The target is a GyrI-like domain-containing protein.

Target sequence: MEFGSGRRELYSSAAGQYTKRITIASSNPLNVSHVDLTGWRVAYLTFATAQAAGNFDQAIQRIFEQVKSWVREQGGTTDNVPAIGIASVIDGKLQSYECCIPISAELVSDEHGDLKIKVLPGGQYAILTIEKQSERIGETIRRFFEEYVPNVRLRIDDSRPIYEVYWDTTMDFCIPILV

Starting minibinder: MSRRERRRRRRREEMAKRLDEELETVVKRLEKRLKEYGERDGEDIEELEEYFKSLIKHFKKLVQILKNLLMFIMQ

Every structure and binding outcome here comes from prediction, and none has been measured.

## Trial 1: position 73

With Ile73→Gln, predicted binding weakens sharply. In the parent, here the starting design, Ile73 lies near the end of helix 2 against the target's Tyr166 and Met171. The variant cannot be placed reliably on the target, probably because a polar amide is a poor partner for an aromatic ring and a thioether.

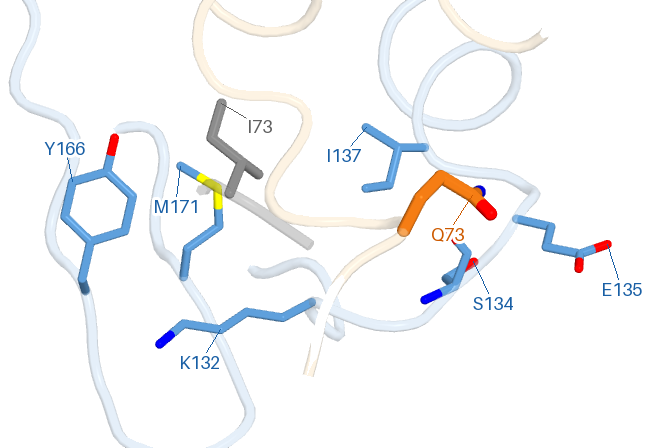
Ile73→Gln laid onto the parent's pose near target Tyr166 and Met171, with the old side chain gray, the new one orange and target residues blue. Each close-up shows one of several predicted models, with close polar atoms joined by dashes; only those that persist from model to model count as bonds in the text.

## Trial 2: positions 65 and 74

In the Ile65→Tyr/Met74→Asn variant, the modelled interaction is greatly weakened. The parent's Ile65, on helix 2, rests on target strand residues Ala87 and Glu164, while its Met74 only grazes the target around Gln133. No dependable complex emerges. I suspect tyrosine is too bulky, but the two effects cannot be separated.

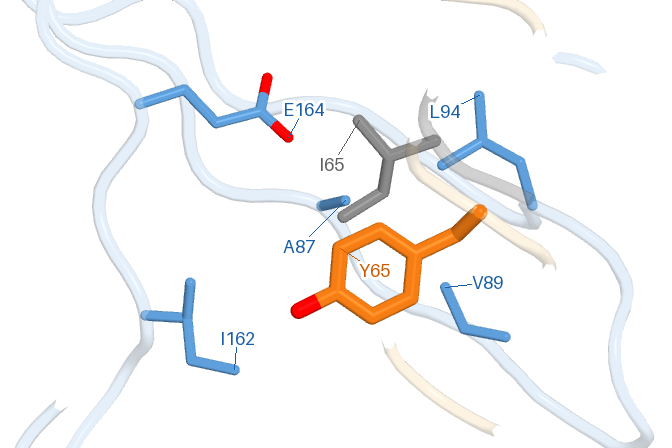
Ile65→Tyr beside target Ala87, Val89 and Glu164.

## Trial 3: positions 71 and 72

Against the parent, Met71→Leu/Phe72→Asp is predicted to make a far poorer binder. Binder Met71 merely brushes target Asp57, but its neighbour Phe72 nestles among the target's Asp57, Ile60, Gln61, Phe64 and Tyr166. Trading that ring for a carboxylate would sacrifice packing and bring like charges together, which may be why the variant finds no settled position.

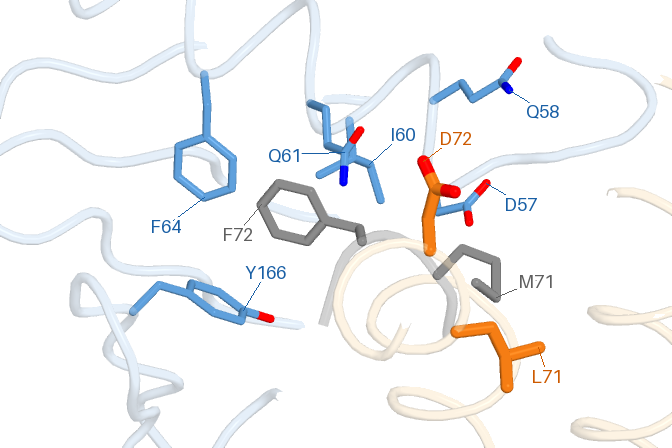
Met71→Leu/Phe72→Asp with target Asp57, Ile60, Phe64 and Tyr166.

## Trial 4: position 19

With Leu19→Ile, computed binding weakens. Leu19, on binder helix 1, just reaches target Gly138, whereas isoleucine keeps no consistent contact. On helix 2, Leu66 also loses target Phe173, and Ile73 loses target Tyr166. Perhaps the β-branched side chain alters how the binder's helices sit together.

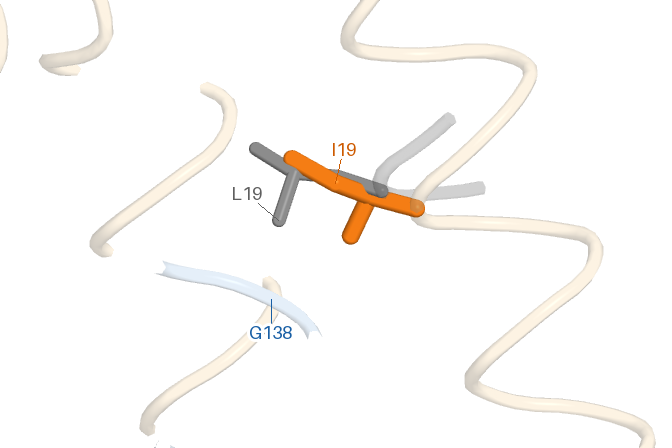
Leu19→Ile near target Gly138.

## Trial 5: positions 61 and 72

In the Lys61→Asn/Phe72→Lys variant, the predicted interaction is much weaker. The parent's Lys61 leans on target Val89 from helix 2, and asparagine may be too short to follow. Lysine at 72 would put a charge against the target's Ile60 and Phe64, which seems the larger problem, though there is no trustworthy complex to inspect.

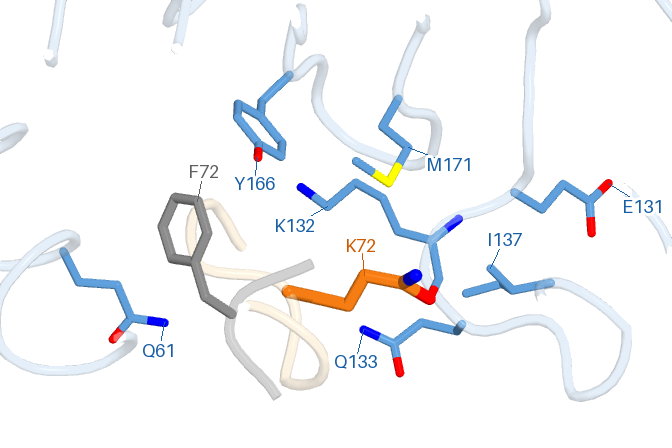
Phe72→Lys with target Gln61, Tyr166 and Met171.

## Trial 6: position 73

Compared with the parent, Ile73→Ala is expected to bind far more poorly. The docking becomes uncertain, and a methyl group could hardly reach target Tyr166 and Met171 as isoleucine does. Together with the glutamine result, this suggests the position needs both hydrophobicity and bulk.

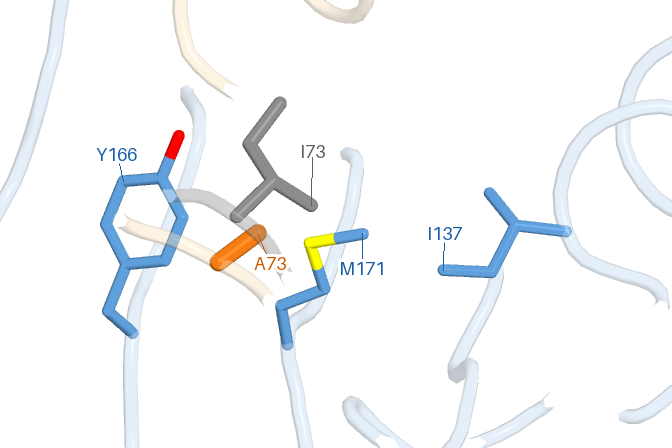
Ile73→Ala beside target Ile137, Tyr166 and Met171.

## Trial 7: positions 26 and 75

With Val26→Arg/Gln75→Asp, predicted binding falls steeply. Val26, on binder helix 1, lies against target Arg142, while the terminal Gln75 only skims target Lys132. The variant has no well-defined binding mode. Repulsion between the arginines is a plausible cause, although the aspartate may contribute.

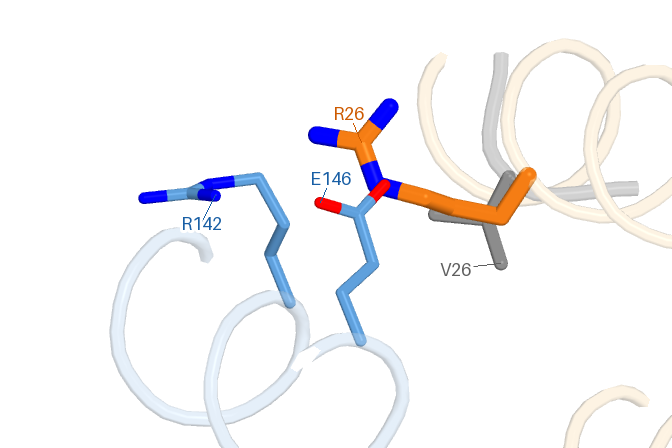
Val26→Arg near target Arg142 and Glu146.

## Trial 8: position 69

In the Leu69→Tyr variant, the computed interaction is severely weakened. The parent's Leu69 projects from helix 2 onto target Ile60 and Tyr97. Tyrosine is longer, more rigid and tipped with a hydroxyl, and the absence of a convincing complex suggests that this site cannot accommodate it.

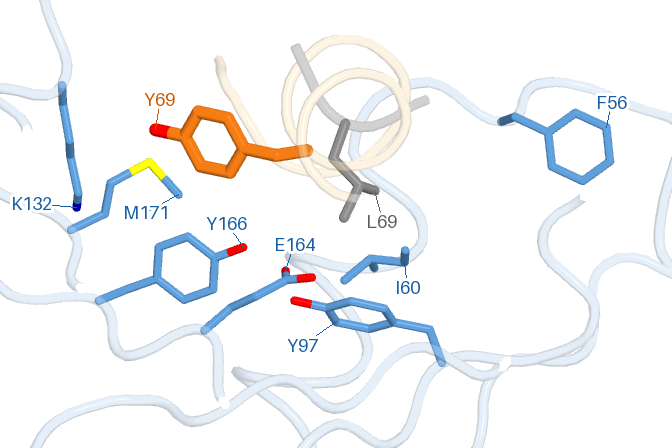
Leu69→Tyr with target Phe56, Ile60 and Tyr97.

## Trial 9: positions 65 and 70

Against the parent, Ile65→Phe/Leu70→Ala is predicted to give a much poorer binder. Its placement is unreliable. Binder Leu70 makes only glancing contact with target Asp57, so suspicion falls on a ring crowding target Ala87 and Glu164, where isoleucine fits. That agrees with trial 2, but neither aromatic replacement is tested alone.

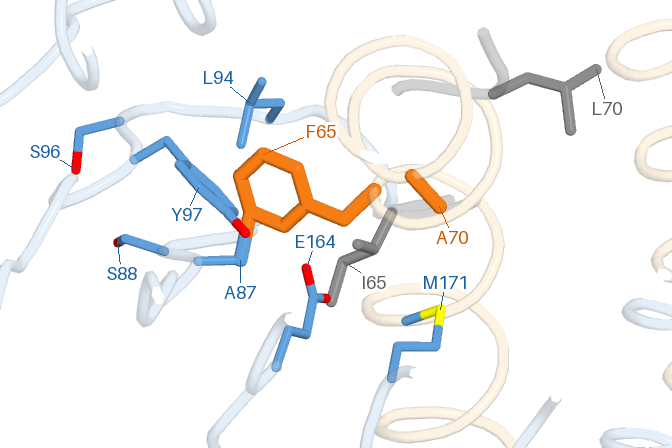
Ile65→Phe/Leu70→Ala with target Ala87, Tyr97 and Glu164.

## Trial 10: positions 65 and 69

With Ile65→Leu/Leu69→Tyr, modelled binding weakens greatly. Both binder positions normally touch the target's strands, and again no clear arrangement emerges. The tyrosine causes a large loss by itself, so we learn little about leucine at 65.

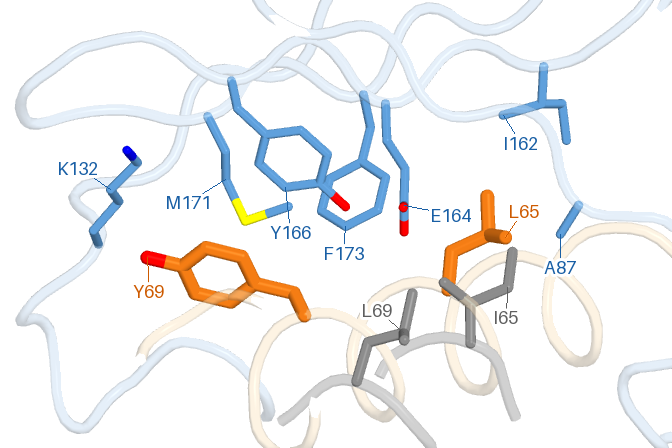
Ile65→Leu/Leu69→Tyr with target Ala87, Glu164 and Tyr166.

## Trial 11: position 62

In the Leu62→Val variant, the predicted interaction is strengthened. Leu62, on binder helix 2, meets a hydrophobic patch formed by target Ile141, Phe145, Ile162 and Phe173. Valine gives up Ile162 and keeps the rest.

Elsewhere, binder Leu30 gains target Glu146, binder Leu55 gains target Phe145, and the backbone of binder Met74 hydrogen-bonds to target Gln133. The binder's Arg12 loses its salt bridge to target Asp57, and its Ile73 leaves target Tyr166. The smaller side chain may let the helices settle differently against the surface. This variant becomes the parent.

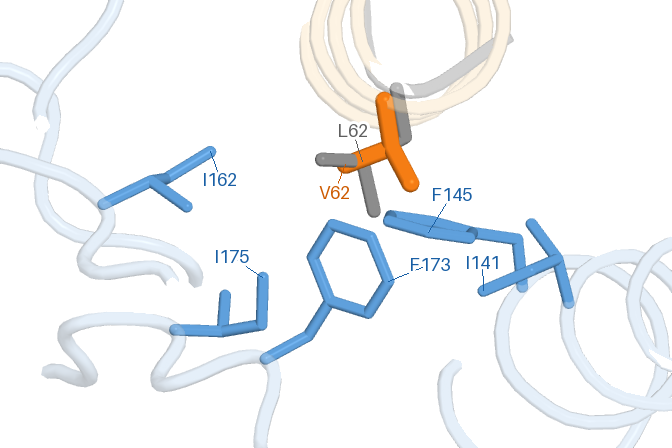
Leu62→Val among target Ile141, Phe145, Ile162 and Phe173.

## Trial 12: positions 62 and 75

Against the new parent, Val62→Met/Gln75→Leu is predicted to make a far poorer binder. Methionine keeps target Phe145 and Phe173 but exchanges Ile141 for Ile175. In this parent, Gln75 hydrogen-bonds to target Gln61 and, through its backbone, to target Gln133; leucine retains only a faint touch on Gln133.

Binder Arg11 also loses its salt bridge to target Glu135, and binder Tyr51 comes off target Arg155. Extra length at 62, lost hydrogen bonds at 75, or both could be responsible.

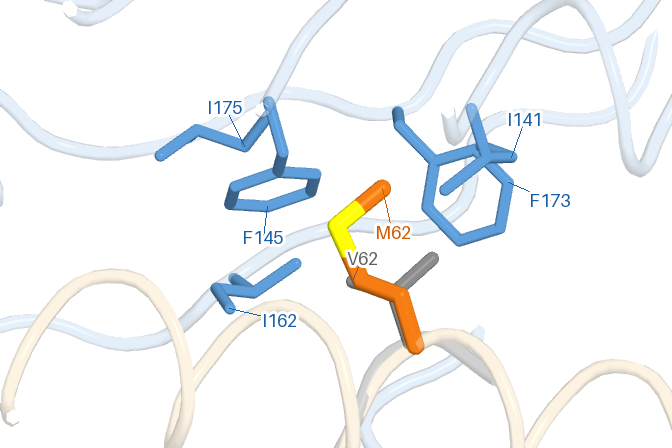
Val62→Met among target Ile141, Phe145, Phe173 and Ile175.

## Trial 13: positions 26 and 55

With Val26→Ile/Leu55→Ile, predicted binding improves. Binder Ile26 keeps valine's contacts with target Arg142 and Glu146 and, being a carbon larger, also reaches Phe145. On helix 2, Ile55 holds target Phe145 and Val149 but lets go of Pro150.

Binder Glu22 now lies against target Gly138, Glu139 and Arg142, while binder Leu30 loses target Glu146. Closer seating of this part of helix 1 would explain the gain, though neither replacement can claim it alone. Both are carried forward, alongside Val62.

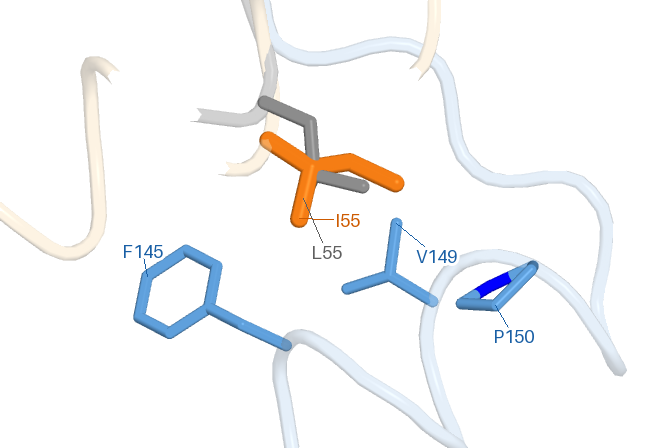
Leu55→Ile beside target Phe145, Val149 and Pro150.

## Trial 14: positions 22 and 71

In the Glu22→Asp/Met71→Gln variant, the modelled interaction is weakened. The parent's Glu22 forms a salt bridge with target Arg142, despite the like charge of target Glu139 nearby; aspartate makes no lasting contact. Binder Thr25 and Ile26 lose target Arg142 and Phe145, respectively, while binder Tyr51 gains target Arg153. Gln71 preserves methionine's packing and backbone hydrogen bond with target Asp57, so position 22 looks the likelier cause.

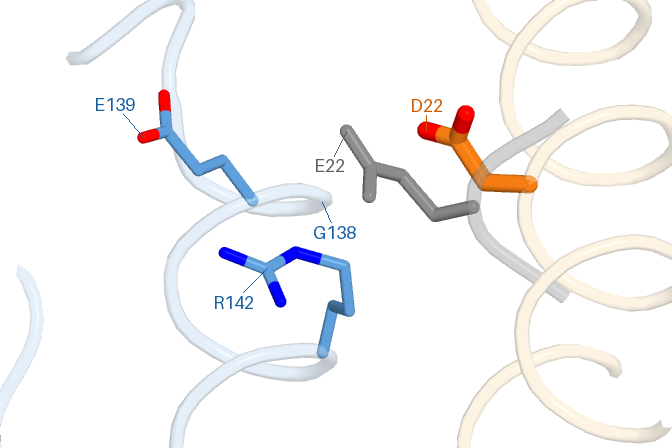
Glu22→Asp with target Gly138, Glu139 and Arg142.

## Trial 15: position 22

Against the parent, Glu22→Asp alone is predicted to leave a poorer binder. Aspartate again disengages, and the binder's Thr25 and Ile26 suffer the same losses. Packing against target Glu146 passes from binder Arg29 to Leu30, and binder Tyr51 again picks up target Arg153. Since the charge is unchanged, glutamate's extra methylene probably supplies the reach needed for target Arg142.

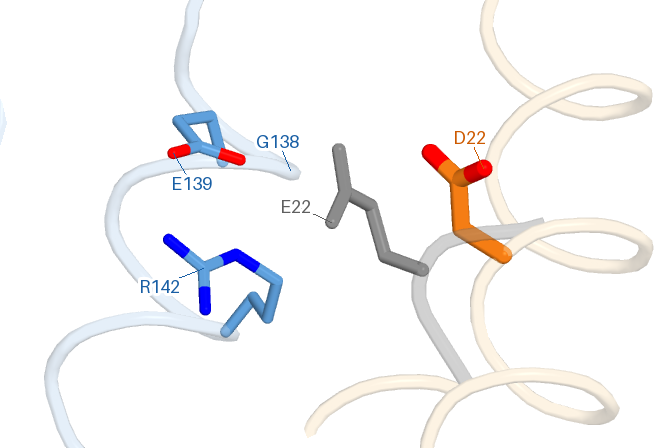
Glu22→Asp beside target Gly138, Glu139 and Arg142.

## The final design

The best design comes from trial 13, carries Val26→Ile/Leu55→Ile/Leu62→Val, and is predicted to bind far better than the start, with a confidently modelled interface.

Final sequence: MSRRERRRRRRREEMAKRLDEELETIVKRLEKRLKEYGERDGEDIEELEEYFKSIIKHFKKVVQILKNLLMFIMQ

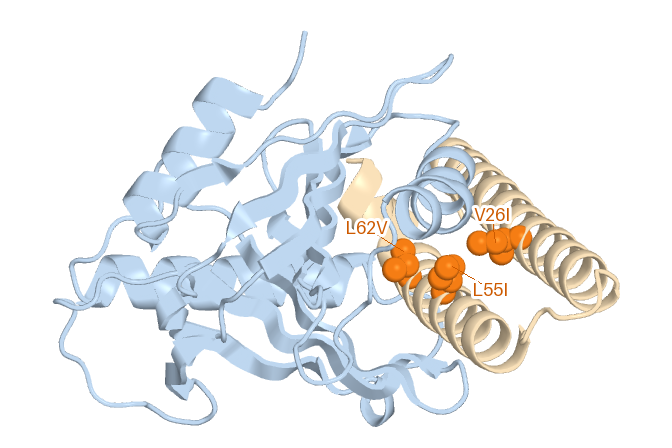
The final complex, with the target pale blue, the binder pale orange and side chains that differ from the start as orange spheres.

## What this target wants

The predictions favor a closely fitted hydrophobic face on binder helix 2: compact valine at 62, leucine rather than tyrosine at 69, and a substantial nonpolar side chain at 73. Paired replacements suggest, less directly, keeping isoleucine at 65 and phenylalanine at 72. The binder's Ile26 and Ile55, favored as a pair, join its untested His58 and Phe59 around target Phe145.

Around this core, the models prefer glutamate at binder position 22, long enough to reach target Arg142, along with leucine at 19 and possibly a hydrogen-bonding glutamine at 75. They argue against shortening 22 or making 73 small or polar and, more tentatively, against charges at 26 or 72, rings at 65 and a long side chain at 62.